# A nanobody against a PqqD family protein

The target was a PqqD family protein from Sphingomonadales, possibly one domain of a longer chain.

Target sequence: MTIESECTIRKSENFVETVVDEELVLMHIVDGRFYALKDTGRHAWKLLDEHARFGDLVEAVCGDYDVSEKTCREELGRLFDDLRERTLVSIDC

Starting nanobody (VHH): EVQLQASGGGFVQPGGSLRLSCAASGSLSSLKAVGWFRQAPGKEREFVSAIFLSKKPVSYYADSVKGRFTISRDNSKNTVYLQMNSLRAEDTATYYCAPLRSLSDPNGYRYWGQGTQVTVSS

Here is the predicted structure of the unmutated complex.
């Protein structure tokens, strides 16, 4: 499940978001399930407001942490794949 | 394991009101959030309202019920309520309450219980 650097990621309109107990909670308004994001995931979600390209998101998130770019890219790819499967984002490659 | 049971349904005329109750078998405080859902015959179950049970609760409503329905909790009675006002024929459904679950939890919403029937008819 590899998302390429030129792929673009956009937030969908099918959710509400709020902070609950230090976590960013995204609740899908159609099925009522929620996603809780903290730490790097919450940071990545906020950066979608500033960046759409996956490569740019990887650089922005991973530049703030002392981990390999490979590891960071894999974790972000997994995060956005999960969000896409739940229709919280769209990914256009 | 916390089980939730919906009750308080009934027959009501358009414009009327009902209050549904969602009673927990264990402590409500062990749950992060509770949701109300409804299903009319021949239709898929749809989201109605949810409450996140933090110190300062946060509530959400489907557009179709916003302004008419109010979700709340009473920790002393271990119960979440759905106050339904200005009821319409399209609100007729079986109503269920269930814990909201993370998307990484494959068991979310599988156990809906019996539900409670709300019938709005002129």
């Amino acid at each position: 499940m590899t998302i390429e650097s030129e792929c673009t990621i956009r937030k969908s309109e099918n959710f509400v978001e709020t902070v609950v107990d230090e976590e960013l909670v995204l609740m899908h308004i159609v099925d009522g399930r929620f996603y809780a994001l903290k730490d790097t995931g919450r940071h990545a979600w906020k950066l979608l407001d500033e960046h759409a390209r996956f490569g740019d998101l990887v650089e922005a998130v991973c530049g703030d942490y002392d981990v390999s770019e490979k590891t960071c890219r894999e974790e972000l790819g997994r995060l956005f794949d999960d969000l896409r499967e739940r229709t919280l984002v769209s990914i256009d490659c | 394991e916390v089980q939730l049971q919906a009750s308080g349904g009934g027959f009501v005329q358009p414009g009327g009101s009902l209050r549904l109750s969602c009673a927990a078998s264990g402590s409500l405080s062990s749950l992060k959030a509770v949701g109300w859902f409804r299903q009319a015959p021949g239709k898929e179950r749809e989201f109605v309202s949810a409450i996140f049970l933090s110190k300062k609760p946060v509530s959400y409503y489907a557009d179709s019920v916003k302004g008419r329905f109010t979700i709340s909790r009473d920790n002393s009675k271990n119960t979440v309520y759905l106050q339904m006002n200005s009821l319409r024929a399209e609100d007729t459904a079986t109503y269920y309450c269930a814990p909201l679950r993370s998307l990484s939890d494959p068991n979310g919403y599988r156990y809906w219980g019996q539900g409670t029937q709300v019938t709005v008819s002129s």

The site lay mainly on the target's strands, at Phe15, Val16, Thr18 to Val20, Val25, Met27, His28 and Gly32 to Tyr35. Loops added Asp21, Ile29 to Asp31 and Leu88, and a helix added Arg86. Numbering is sequential along each chain, rather than by an antibody scheme.

Nothing here was measured: the structures were predicted, and each outcome came from comparing modelled interfaces. Every trial made one or more swaps in the incumbent, the best design up to that point. The starting nanobody could not be placed reliably on the target, so its residues began with no assignable contacts.

## CDR3 and the middle of CDR2

Trial 1 made L103T, replacing a CDR3 leucine with a smaller, more polar residue. The variant ranked level with the incumbent, and its placement was just as uncertain.

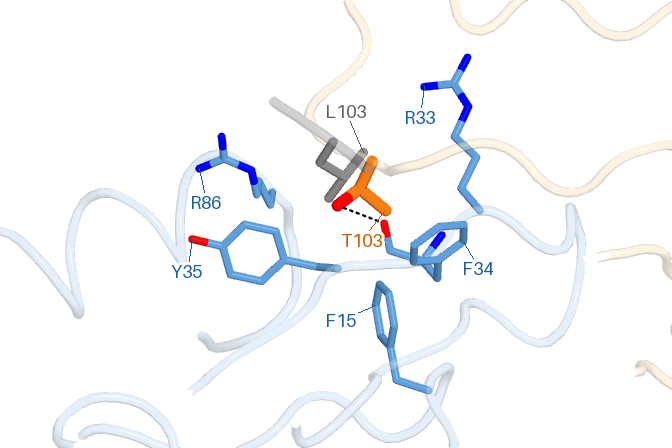
L103T near target Phe15, Arg33, Phe34, Tyr35 and Arg86, with the old side chain gray, the new one orange and target residues blue. Each close-up shows one of several predicted models, with close polar atoms joined by dashes; the text counts only contacts that most of the models share.

Trial 2 put a positive charge into CDR3 with L100K. Computed binding went down. Neither residue had dependable contacts, so a need for hydrophobic character here was only a guess.

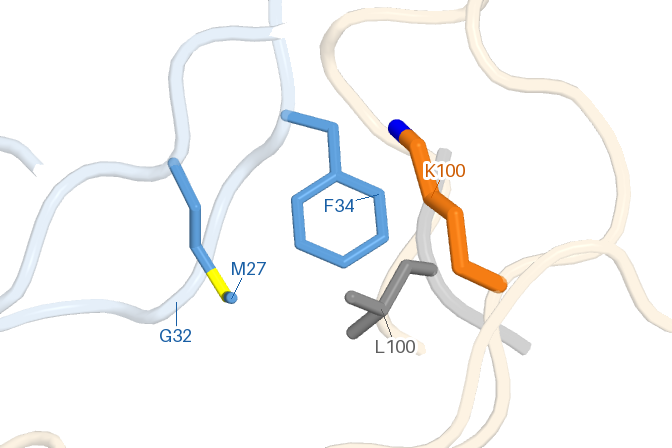
L100K with target Met27, Gly32 and Phe34.

Trial 3 combined S54R in CDR2 with R101Y and S102N in CDR3, in effect moving an arginine between loops. The ranking hardly shifted, and no convincing binding mode emerged.

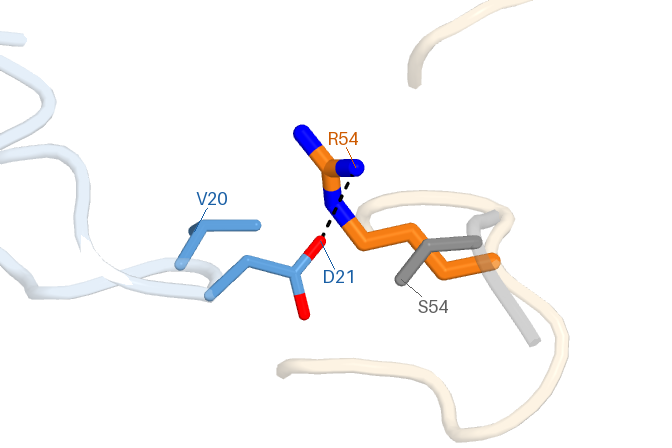
S54R beside target Val20 and Asp21, with the old binder superposed on the new pose.

In trial 4, K55R kept a CDR2 positive charge but spread it over a guanidinium group. Predicted binding was essentially unchanged, and the arginine had no identifiable partner.

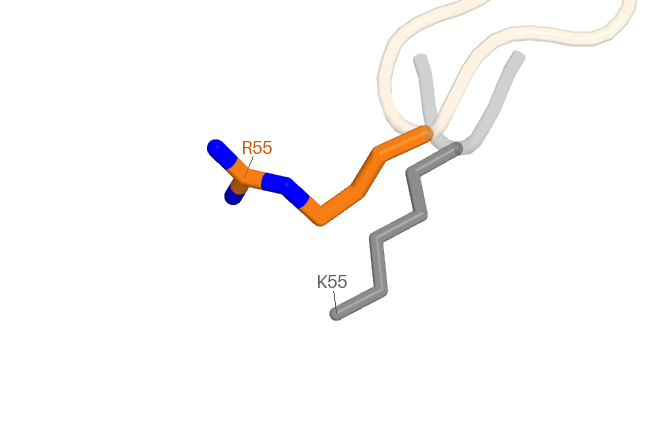
K55R, with no target residue near enough to be drawn.

Trial 5 added hydrophobic bulk through A50V in CDR2 and S102I and L103F in CDR3. The design ranked lower. It remained poorly placed, and the loss could not be traced to any one swap.

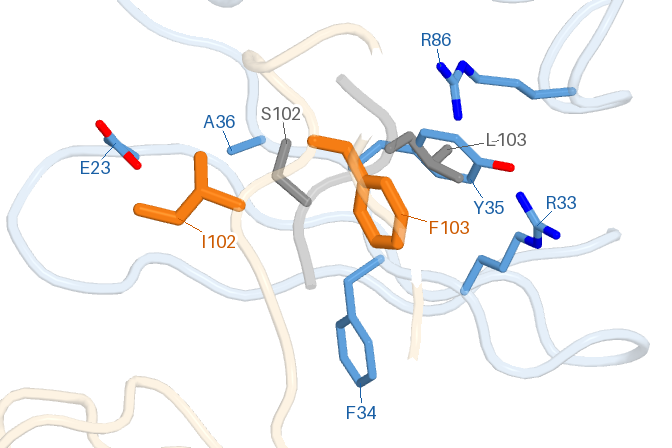
L103F and S102I near target Glu23, Arg33 to Ala36 and Arg86, with the old binder superposed on the new pose.

Trial 6 tested L100I, which kept the side chain's size and hydrophobicity but moved its branch next to the backbone. This was predicted to impair binding. No contacts explained it, but with both lysine and isoleucine losing, leucine's particular shape seemed to matter.

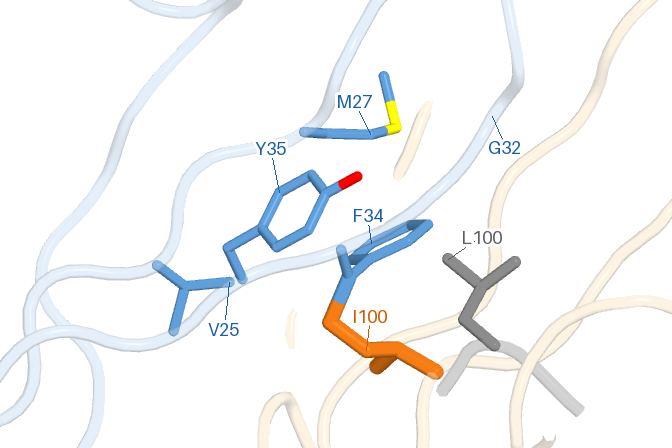
L100I among target Val25, Met27, Gly32, Phe34 and Tyr35.

Trial 7 introduced an amide into CDR3 with L103Q. Computed binding stayed about where it was, and the nanobody's position was still unresolved.

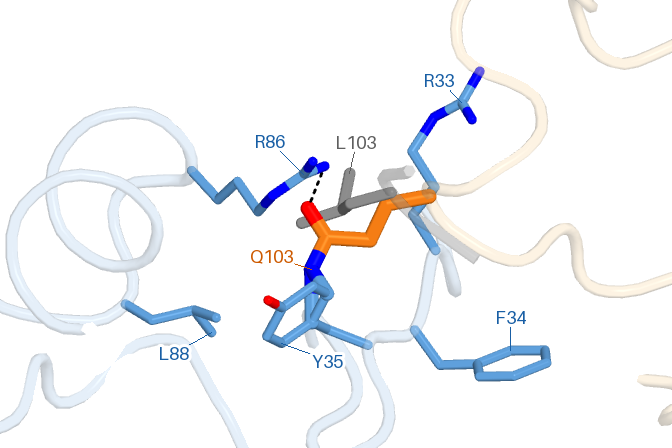
L103Q with target Arg33, Phe34, Tyr35, Arg86 and Leu88.

## The far end of CDR3 and the flanks of CDR2

Trial 8 exchanged an aromatic ring for an acid late in CDR3, through Y109E. It ranked alongside the incumbent. The glutamate grazed target Arg33, a complementary charge, but formed no salt bridge, and the swap was not kept.

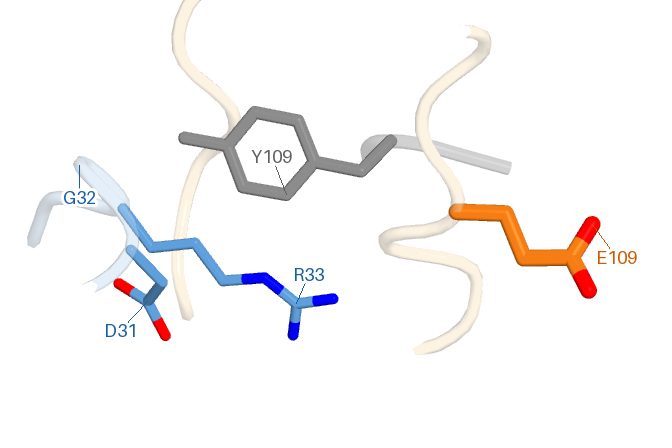
Y109E next to target Asp31, Gly32 and Arg33.

Trial 9 made F52V and V58R in CDR2, together with L100V in CDR3. Computed binding fell, with no trustworthy pose to show why. The result fitted a preference for Leu100, although either of the other swaps could have been responsible.

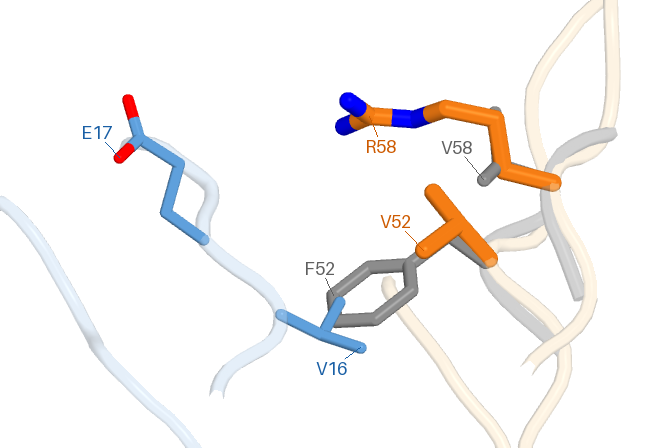
F52V and V58R near target Val16 and Glu17, with the old binder superposed on the new pose.

Trial 10 joined S54Y in CDR2 to R101D and Y109D, making CDR3 considerably more acidic. The ranking was much the same. Even this shift in charge left the nanobody without a defined seat.

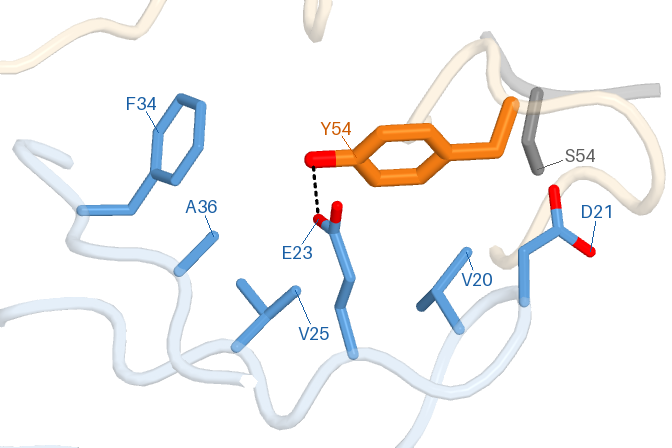
S54Y near target Val20, Asp21, Glu23, Val25, Phe34 and Ala36, with the old binder superposed on the new pose.

Trial 11 cut a CDR3 side chain back to serine with L103S. Predicted binding held steady. Threonine, glutamine and serine had now all been neutral here, but in designs too uncertainly placed to show what the leucine might contribute.

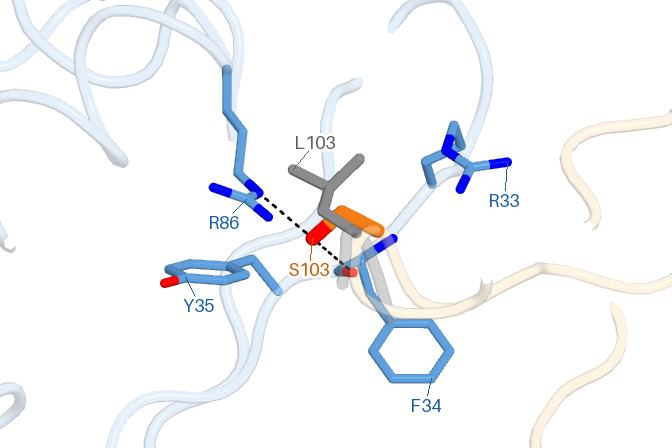
L103S with target Arg33, Phe34, Tyr35 and Arg86.

Trial 12 made F52L alone, trading a CDR2 ring for an aliphatic side chain. The variant ranked lower. Contacts could not be assigned, but the loss suggested that phenylalanine's size or flat face offered something leucine lacked.

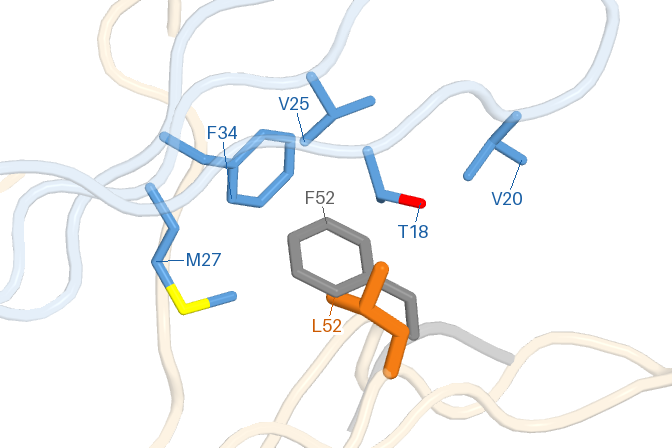
F52L among target Thr18, Val20, Val25, Met27 and Phe34.

Trial 13 combined F52D and V58I in CDR2 with L103T in CDR3. The set was predicted to impair binding, and the pose stayed uncertain. L103T had been neutral alone, so suspicion fell on the CDR2 pair, without separating them.

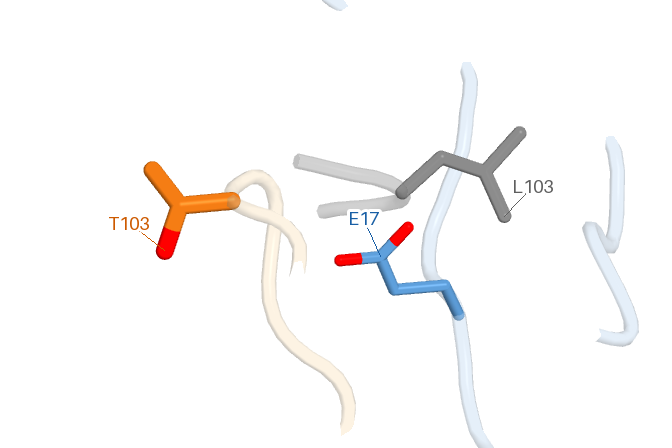
L103T near target Glu17, with the old binder superposed on the new pose.

## CDR2 and CDR3 together

Trial 14 brought together F52N in CDR2 and L103I and Y109F in CDR3. Computed binding dropped, again without a credible placement. Every design lacking Phe52 had ranked lower, though only F52L isolated that position.

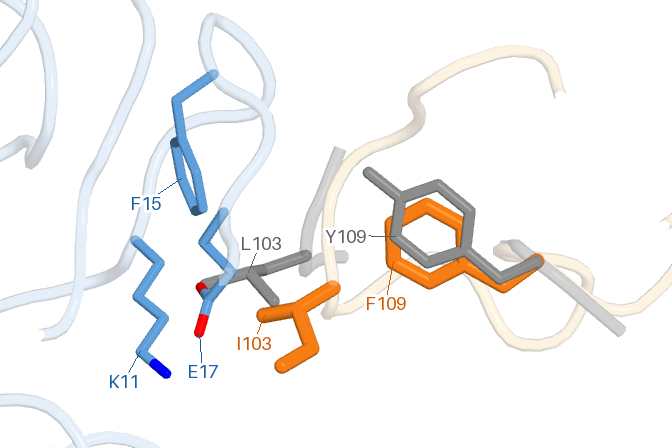
L103I and Y109F near target Lys11, Phe15 and Glu17, with the old binder superposed on the new pose.

Trial 15 made L53N and K55R in CDR2 and R101Q in CDR3, still on the starting sequence with its undefined contacts. The design ranked higher and became the incumbent, carrying all three swaps forward.

The nanobody now had an interpretable pose. Its Asn53 and Arg55 brushed target Asp21, while Gln101 lay against target Arg33 and made a backbone-to-backbone hydrogen bond with target Phe34. Removing a positive charge beside Arg33 may have helped, but that could not be the whole story, since the combinations containing R101Y and R101D had gained nothing. K55R had been neutral alone and L53N was never isolated, so the credit belonged to the set.

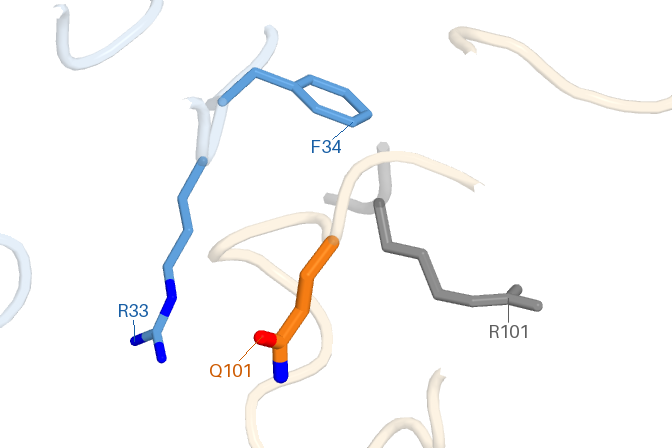
R101Q beside target Arg33 and Phe34.

Trial 16 repeated L100K in the new incumbent, where binder Leu100 rested against target Gly32 and Phe34. Computed binding went down sharply, and the defined pose was lost. Leucine probably fitted snugly between the exposed glycine backbone and the aromatic ring, where lysine would have buried an unpaired charge. A tight fit would also explain why isoleucine had fared poorly earlier.

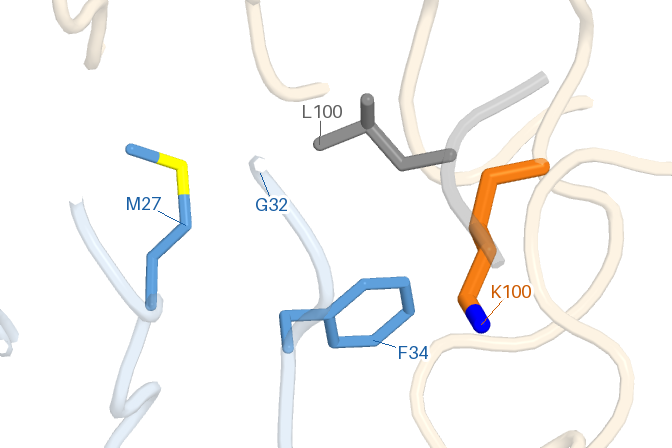
L100K modelled on the incumbent's pose, with target Met27, Gly32 and Phe34.

## CDR1 and the edge of CDR2

Trial 17 made K32F in CDR1. Binder Lys32 had formed a salt bridge with target Glu23 and leaned on target Phe34. The swap was predicted to improve binding, and this design took over as incumbent.

The new ring contacted target Val20, Val25 and Phe34. Covering that hydrophobic patch was apparently worth more than the salt bridge, as often happens when an ion pair has to compete with water. CDR2 adjusted too: binder Phe52 gave up target Phe34 and gained Thr18, and binder Arg55 acquired a hydrogen bond involving backbone with target Asp21.

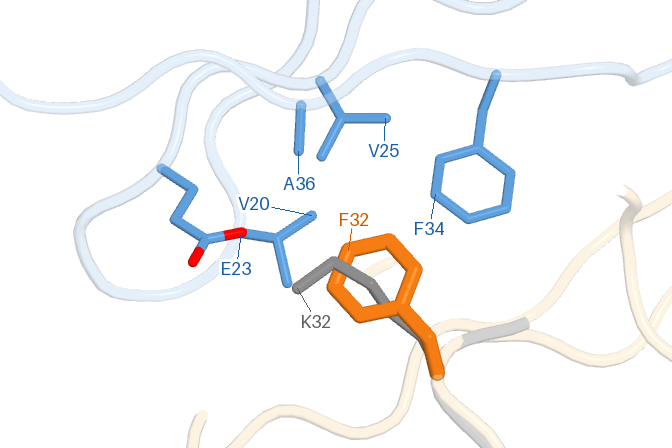
K32F among target Val20, Glu23, Val25, Phe34 and Ala36.

Trial 18 tested F32I, replacing the ring that lay on target Val20, Val25 and Phe34 with a smaller, branched hydrophobe. It ranked far lower and could no longer be placed reliably, so binder Phe32 stayed. Hydrophobicity alone was evidently insufficient. Reach may have mattered, since both lysine and phenylalanine were long enough to touch target Phe34, and the ring added a broad nonpolar face.

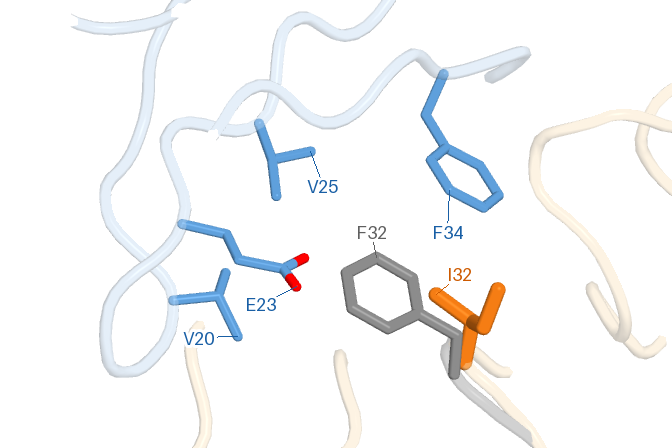
F32I modelled on the incumbent's pose, with target Val20, Glu23, Val25 and Phe34.

Trial 19 made V58T in CDR2, putting a hydroxyl in place of one methyl on a valine that contacted target Val20. Computed binding went up, and the swap was kept.

Thr58 only skimmed target Thr18, Val19 and Val20, and the gains appeared in the nanobody's framework. Binder Phe37 came against target Asp31 and Gly32, and binder Phe47 made a backbone-to-backbone hydrogen bond with target Ile29. Meanwhile, binder Phe32 lost target Val20 and binder Phe52 lost target Val25. The nanobody seemed to have settled slightly differently, though threonine's own contacts did not explain why.

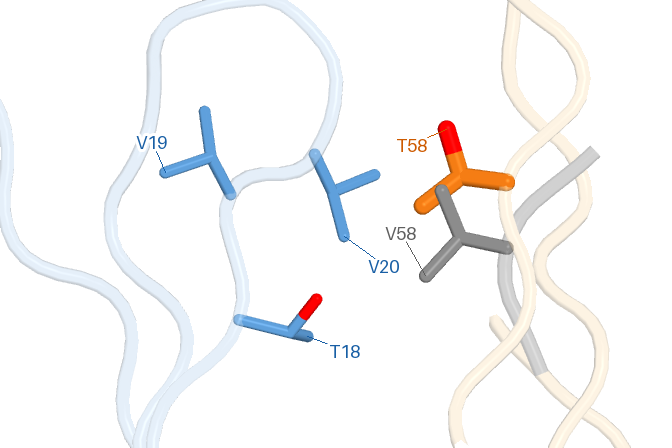
V58T alongside target Thr18, Val19 and Val20.

## The whole interface

The design from trial 19 was the best overall, carrying K32F, L53N, K55R, V58T and R101Q. It ranked far higher than the start, and its interface was predicted with moderate confidence.

Final nanobody: EVQLQASGGGFVQPGGSLRLSCAASGSLSSLFAVGWFRQAPGKEREFVSAIFNSRKPTSYYADSVKGRFTISRDNSKNTVYLQMNSLRAEDTATYYCAPLQSLSDPNGYRYWGQGTQVTVSS

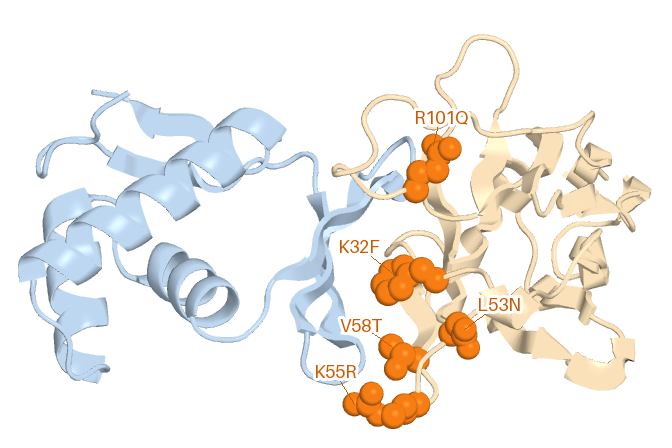
The final complex, with the target pale blue, the binder pale orange and side chains differing from the start as orange spheres.

The predictions favored a binder that covered the target's hydrophobic strands with well-fitted nonpolar side chains. Three binder positions had direct support from single swaps. Position 32 favored phenylalanine, against target Val25 and Phe34. Position 52 also favored phenylalanine, over target Thr18, Val20 and Met27. Position 100 favored leucine, between target Met27, Gly32 and Phe34.

Other support came from the final model alone. Binder Leu103 nestled among target Phe15, Arg33, Phe34, Tyr35, Arg86 and Leu88, and was never varied once the pose was defined. Binder Ser102 also touched target Phe34. Framework aromatics widened the footprint: Phe37 met target Asp31 and Gly32, Phe47 met Met27, Ile29 and Gly32, and Tyr60 met Val16 and Met27.

The modelled hydrogen bonds relied heavily on backbone. Binder Gln101 and Leu103 paired with the main chain of target Phe34, and binder Phe47 with that of Ile29 and Val30. Binder Arg110 bonded to the backbone of target Asp31, while binder Arg55 and Lys56 made backbone-mediated bonds with target Asp21. Around this core, the predictions favored threonine over valine at binder position 58, and Asn53, Arg55 and Gln101 as a group.

They disfavored lysine or isoleucine at binder position 100, a smaller side chain in place of the ring at 32 or 52, and keeping the salt bridge to target Glu23 at the expense of aromatic packing.